Biochemist: The target is the dimerisation/phosphoacceptor domain-containing protein of a signal transduction histidine kinase from Candidatus Colwellbacteria: MENPGEGQEDHLRVLKHNLKTPLTVVKGYLSFWKNDSNLRFPPKKQKEFVMKALENAEKLEELINTTFEEIMKDYEKKENKVI

The starting design is an 84-residue minibinder: LIEEIKITIKYIKLLKKIRNYLKGIAEALKQLIKNSKDKEIVKFAKGLLKAVKMMTKMVNKALKEAKKVLKKLEKMYAAAIASH

Co-folded model of the target and the binder:
């Protein structure tokens, strides 16, 4: 049987990229709607939904930029020991 | 071996947090779609929700795979201990 952890670092790299691109688009639209005073809907309630979505998207981005990198470094250190 | 188990547990915890934030985004987008009378906003919000659902699917797949890796590592550790 092969090493169970083999390829996990590559999977993290691919997952990070695959999440980051659509997240950037989602954040972009939410930020635009947050700042758009010409929204054609009841602004208070709809703005609350936009702000809540944006808050979650910003926290997700923070995780991608910090904890993802930390875990990739942990895997990188493990592979160096094998070689 | 123990270090690899620790890293995998940390990765699983990260994936669960990502999934929870994605769920929060999806729920807020569903509320926006339900409550907006602007057809353009609803159209784009539906597109964003589809992207968020795709991201959730990727995270769930990664989470399932990481749990399989953890099970295998834990089995290897138990076998090492049992061999005295």
């Amino acid at each position: 049987m092969e090493n169970p952890g083999e390829g996990q670092e590559d999977h993290l790299r691919v997952l990070k990229h695959n999440l980051k691109t659509p997240l950037t688009v989602v954040k972009g639209y939410l930020s635009f709607w947050k700042n758009d005073s010409n929204l054609r809907f009841p602004p208070k309630k709809q703005k609350e939904f936009v702000m809540k979505a944006l808050e979650n998207a910003e926290k997700l981005e923070e995780l991608i930029n910090t904890t993802f990198e930390e875990i990739m470094k942990d895997y990188e250190k493990k592979e160096n020991k094998v070689i | 071996l123990i270090e690899e188990i620790k890293i995998t547990i940390k990765y699983i915890k990260l994936l669960k947090k990502i999934r929870n934030y994605l769920k929060g985004i999806a729920e807020a987008l569903k509320q926006l779609i339900k409550n907006s009378k602007d057809k353009e906003i609803v159209k784009f919000a539906k597109g964003l929700l589809k992207a968020v659902k795709m991201m959730t699917k990727m995270v769930n797949k990664a989470l399932k795979e990481a749990k399989k890796v953890l099970k295998k590592l834990e089995k290897m550790y138990a076998a090492a201990i049992a061999s005295h």

How does it sit?

Structural biologist: Two binder helices lie along the helical target. The first places L14 and I18 against a hydrophobic patch around target L60, L63 and F68. The second runs from target W33 past L19 to P4. All structures and outcomes here are computed, with no affinity measured.

Biochemist: What does the binder gain or lose from Y to R at position 21 and K to Q at 72?

Structural biologist: Predicted binding is essentially unchanged, so the start remains the incumbent, our running best. R21 hydrogen-bonds to target N56, but gives up L63 and approaches the like-charged K59, perhaps an even trade. Q72 adds target M1.

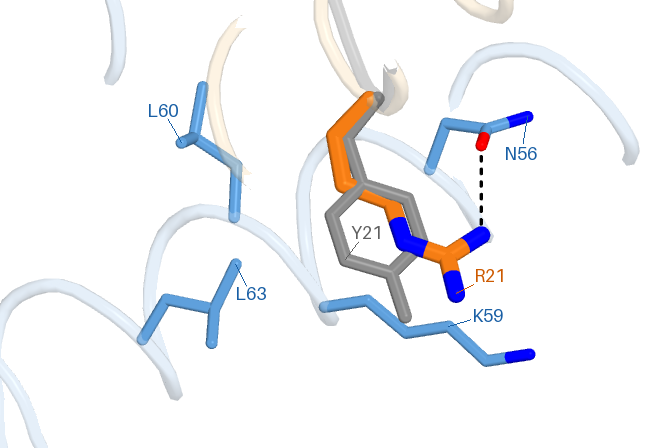
Y to R at position 21 beside target N56, K59, L60 and L63, with the old side chain gray, the new orange and target residues blue. Here and below, any dashes link polar atoms that lie close in one sampled model; only those that persist from model to model count as bonds in the text.

Biochemist: And Y to R at 21 with I to R at 7, N to T at 35 and E to R at 65?

Structural biologist: This set is predicted to boost binding and becomes the incumbent. R65 hydrogen-bonds to target Q8 and H11, T35 adds packing on target Q46, and R7 reaches target K78, although binder E4 loses its salt bridge there. R21 behaves as before, so the other substitutions may matter more.

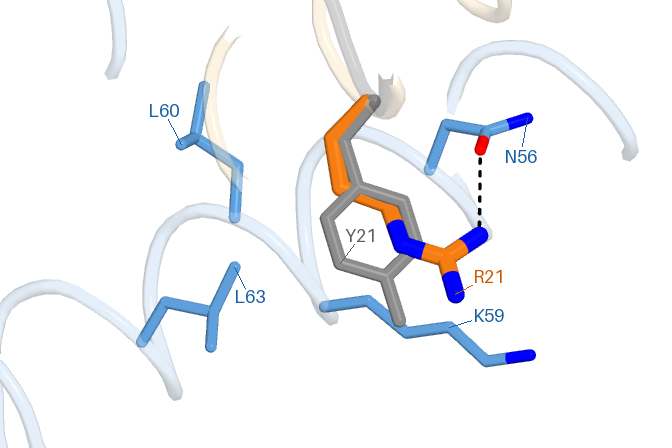
Y to R at position 21, with target N56, K59, L60 and L63.

Biochemist: What about L to F at 14 and L to I at 48?

Structural biologist: They are predicted to diminish binding and are discarded. F14 keeps the leucine's partners and I48 adds target L30, while binder I18 loses target L63. The new shapes may fit less well.

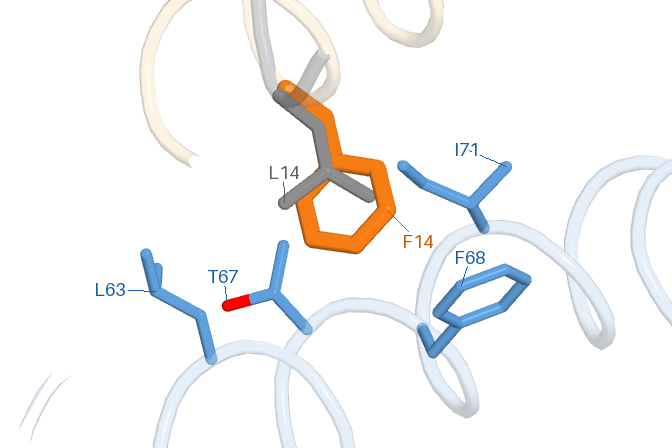
L to F at position 14, with target L63, T67, F68 and I71.

Biochemist: K to R at 10 and A to G at 28?

Structural biologist: A boost in binding is predicted, and both carry forward. R10 keeps the lysine's packing on target I71 and salt bridge to D74, while G28 has less contact than alanine had with target K52 and A53. The contacts don't explain the gain.

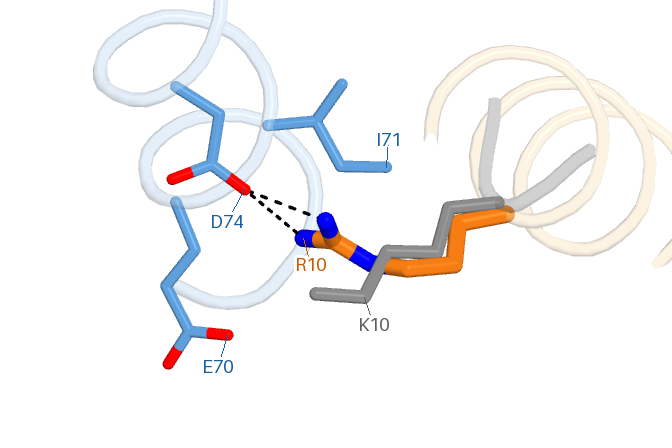
K to R at position 10, with target E70, I71 and D74.

Biochemist: Take T to V at 8, I to L at 18, R to I at 21 and M to H at 76.

Structural biologist: Predicted binding diminishes sharply, so the incumbent stands. L18 loses target L19, I21 cannot hydrogen-bond to target N56, and H76 trades packing on target M1 and P4 for a backbone hydrogen bond to E2. V8 stays peripheral. Looser central packing may contribute.

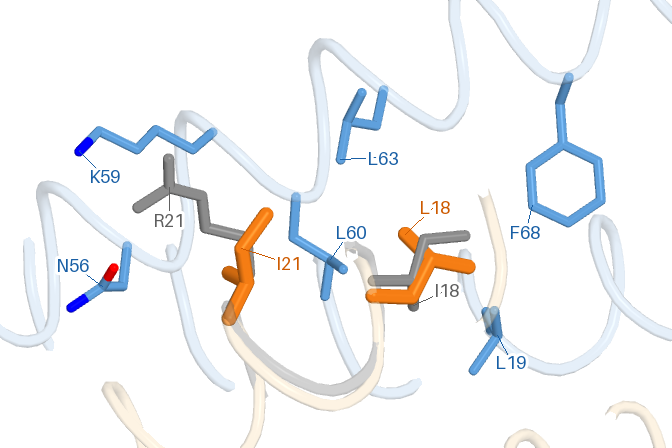
R to I at position 21 and I to L at 18, with target L19, N56, L60, L63 and F68.

Biochemist: How do A to E at 45 and L to A at 48 fare?

Structural biologist: The pair is predicted to diminish binding and is dropped. L48 covered target V26, Y29 and W33, which alanine is too short to do. E45 hydrogen-bonds to target Y29, but binder positions 44 and 45 both lose W33, probably exposing that hydrophobic surface.

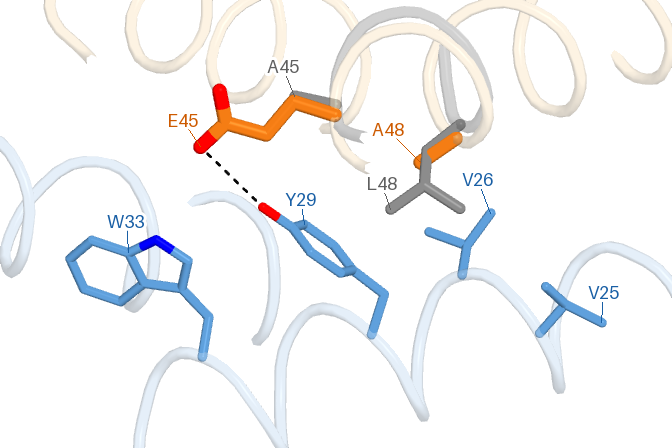
L to A at position 48 and A to E at 45, with target V26, Y29 and W33.

Biochemist: E to D at 4 and M to S at 55?

Structural biologist: Predicted binding holds steady, and neither is kept. D4 loses a salt bridge to target K78, and S55 only grazes the surface where methionine covered target L19, P22 and L23. Those contacts seem dispensable.

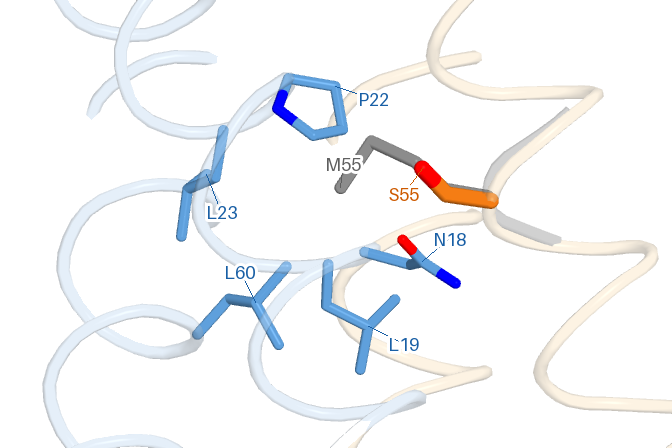
M to S at position 55, with target L19, P22 and L23.

Biochemist: Y to I at 11 and V to I at 69?

Structural biologist: These are predicted to boost binding, giving a new incumbent. I11 keeps the tyrosine's contacts with target L12 and I71, and the longer I69 extends from target P4 to G5 and Q8. Closer packing may outweigh the loss of binder R10's salt bridge to target D74.

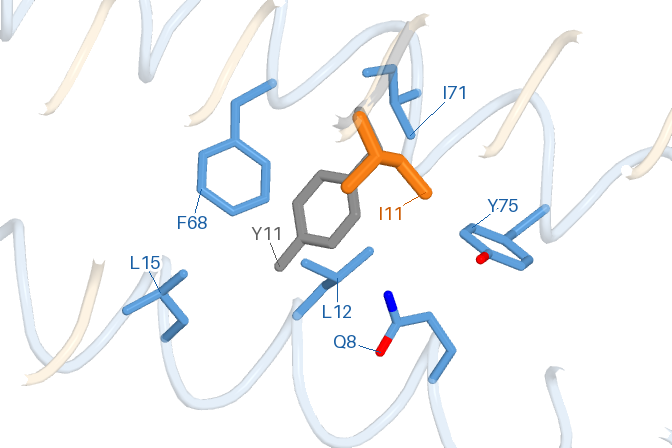
Y to I at position 11, with target Q8, L12 and I71.

Biochemist: Consider L to W at 14, R to N at 21, V to F at 59 and A to M at 62.

Structural biologist: They are predicted to diminish binding greatly and are rejected. F59 and M62 gain target L15, but W14 swaps packing on target L63 for a backbone hydrogen bond, and N21 retains only target N56. Binder I18 loses target L19 and F68, suggesting that the added bulk unseats the core.

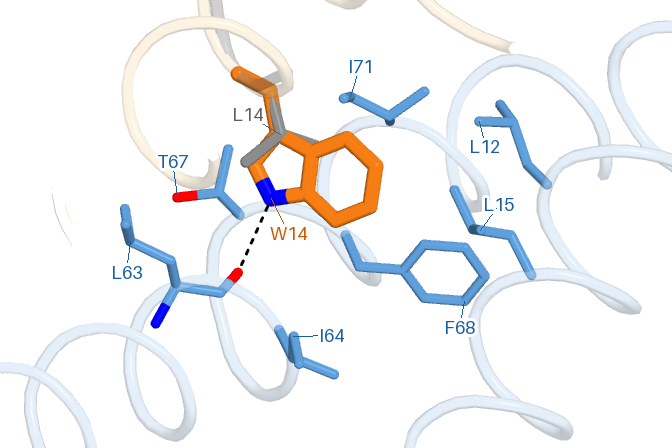
L to W at position 14, with target L63, T67, F68 and I71.

Biochemist: L to M at 14 and A to S at 62?

Structural biologist: Binding is predicted to stay level, leaving the incumbent in place. M14 loses target L63 but keeps T67, F68 and I71, while S62 hydrogen-bonds to target H11. Flexible methionine may fit more easily than a ring.

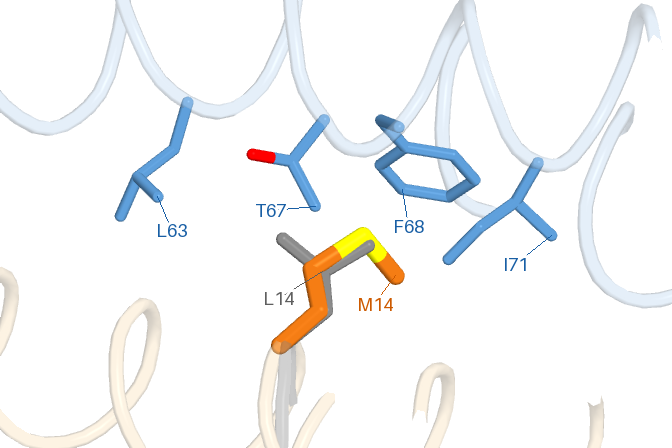
L to M at position 14, with target L63, T67, F68 and I71.

Biochemist: R to I at 7, R to K at 10, K to E at 67 and I to K at 69?

Structural biologist: The prediction is diminished binding, so none stays. The salt bridge to target D74 passes from R7 to K10, and E67 remains off the interface. K69 loses target P4 and G5, and binder K72 and M76 also leave P4, which may loosen that end.

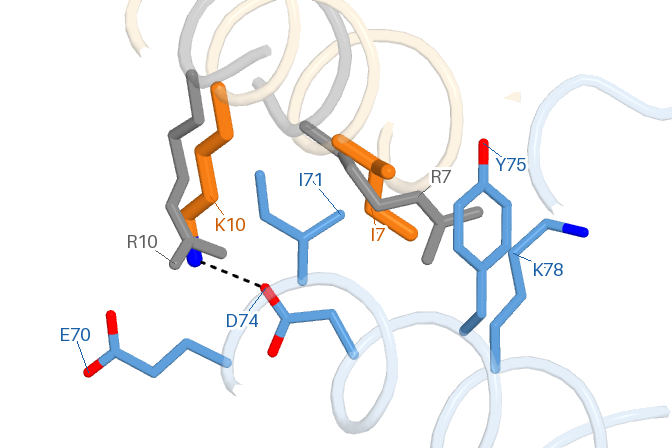
R to I at position 7 and R to K at 10, with target I71, D74, Y75 and K78.

Biochemist: Q to E at 31 and A to S at 66?

Structural biologist: No real shift in binding is predicted, and the incumbent holds. E31 rests on target F49 as glutamine did. S66 gains a hydrogen bond to target Q8, perhaps worth little against competing water.

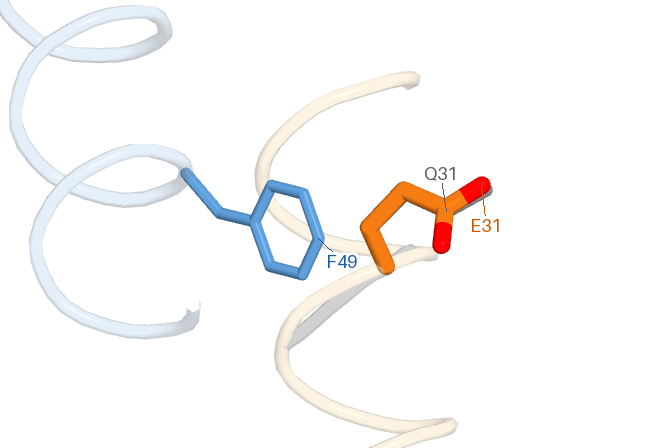
Q to E at position 31, with target F49.

Biochemist: What of L to I at 29, L to F at 32, E to V at 40 and I to F at 69?

Structural biologist: Together they are predicted to diminish binding and are set aside. I29 remains marginal and F32 adds target F41, but V40 loses the salt bridge to target R40. F69 keeps only target P4, which binder K72 and L73 leave. Either loss could contribute.

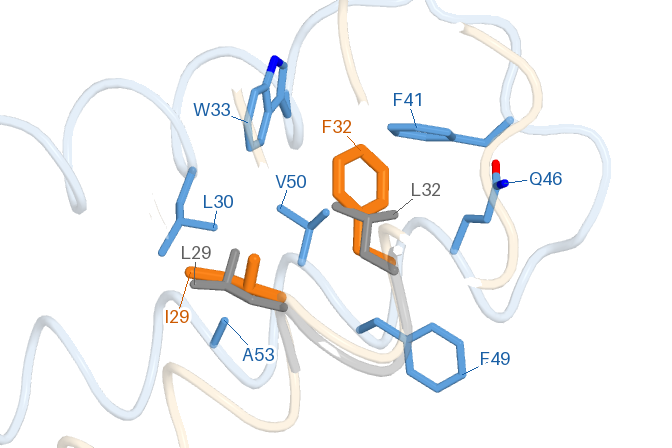
L to F at position 32 and L to I at 29, with target L30, W33, F41, Q46 and V50.

Biochemist: E to K at 3, R to E at 7, L to V at 22 and D to Q at 38?

Structural biologist: Predicted binding diminishes, and the incumbent is retained. E7 pairs with target K78 but abandons I71, D74 and Y75, and the shorter V22 scarcely reaches target L60. K3 and Q38 make little or no contact. Lost packing may outweigh the better charge match.

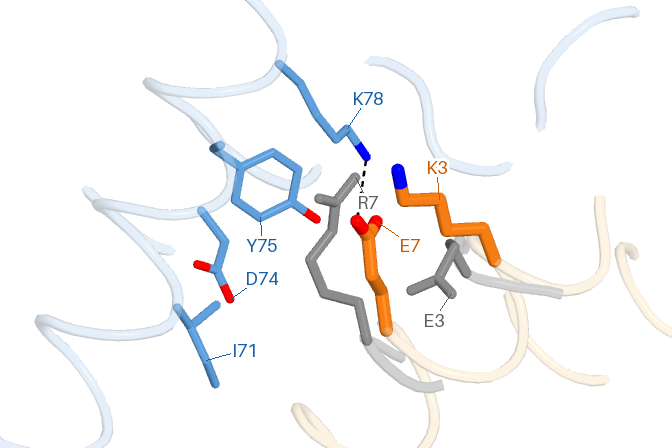
R to E at position 7 and E to K at 3, with target I71, D74, Y75 and K78.

Biochemist: R to H at 10, R to F at 21, R to E at 65 and I to M at 69?

Structural biologist: This combination is predicted to diminish binding severely and goes no further. H10 pulls back from target I71, E65 from H11, and M69 from P4, G5 and Q8. F21 trades the hydrogen bond to target N56 for packing on L63. The damage may be cumulative.

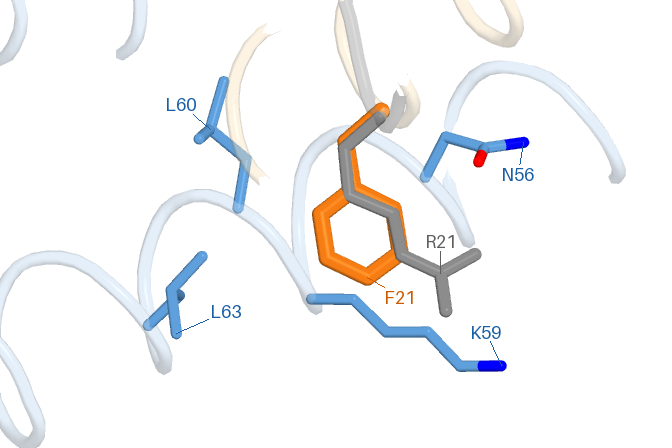
R to F at position 21, with target N56, K59, L60 and L63.

Biochemist: I to H at 18 and M to V at 55?

Structural biologist: Predicted binding diminishes drastically, and the pair is rejected. The variant cannot be placed reliably, so its contacts are unknown. Since position 55 tolerated serine, I suspect the polar histidine, replacing an isoleucine nestled among target L19, L60, L63 and F68.

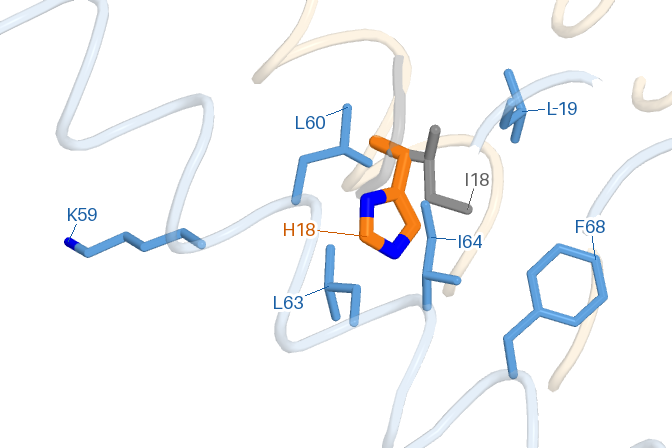
I to H at position 18, laid onto the earlier design's pose, with target L19, L60, L63 and F68.

Biochemist: L to M at 29 and Q to P at 31?

Structural biologist: These are predicted to diminish binding, so neither carries forward. M29 gains packing on target L30 and W33, and P31 keeps target F49, but binder F44 loses target Y29. Proline lacks a backbone amide hydrogen and may distort the helix.

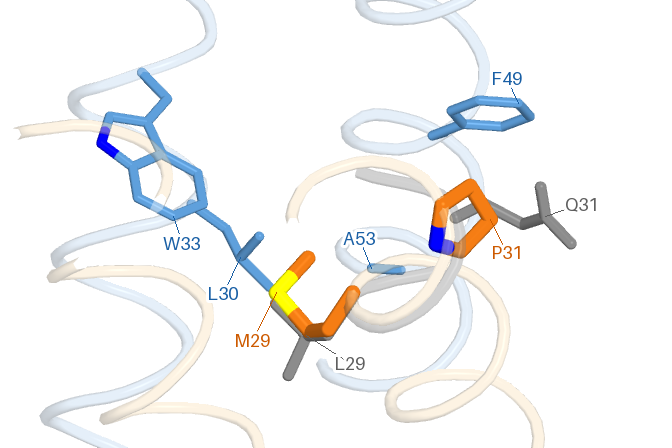
L to M at position 29 and Q to P at 31, with target L30, W33 and F49.

Biochemist: L to A at 32 and L to E at 73?

Structural biologist: Predicted binding is about the same, and the incumbent stays. A32 loses target Q46 and V50, while E73 still touches target P4. Binder F44 and L48 also lose target W33, so full coverage of that ring appears unnecessary.

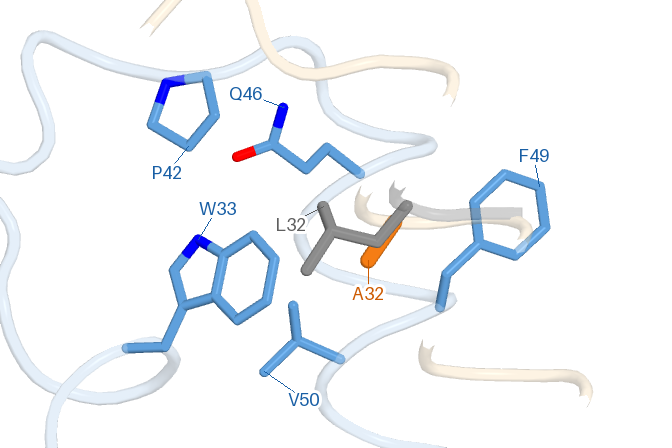
L to A at position 32, with target W33, Q46 and V50.

Biochemist: Which design comes out best?

Structural biologist: The one from trial 8, predicted to bind far better than the start, with a confidently modelled interface. It carries the substitutions to R7, R10, I11, R21, G28, T35, R65 and I69: LIEEIKRTIRIIKLLKKIRNRLKGIAEGLKQLIKTSKDKEIVKFAKGLLKAVKMMTKMVNKALKRAKKILKKLEKMYAAAIASH

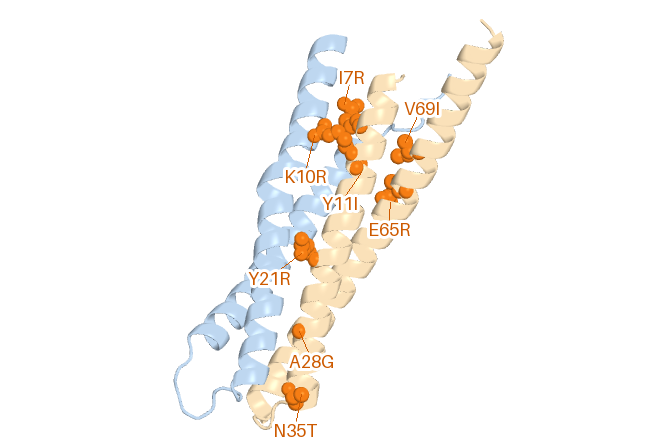
The final complex, with the target pale blue, the binder pale orange and side chains differing from the start as orange spheres.

Biochemist: What does this target want from a binder?

Structural biologist: Substitutions came in groups, so individual preferences are inferences. The predictions favor an aliphatic core: isoleucine at binder position 18, leucine or methionine at 14, and leucine at 22, covering target L19, L60, L63 and F68. They also favor I11 against target L12 and I71, L48 against V26 and Y29, and I69 against P4, G5 and Q8.

At the rim, they favor long side chains that combine packing with polar contact, such as binder R7 and R10 near target I71 and D74, R21 at N56, and R65 at H11. Binder positions 32, 55 and 73 look forgiving. The predictions argue against rings at 14, a polar residue at 18, proline within the first helix, and giving up core packing to gain an exposed hydrogen bond or salt bridge.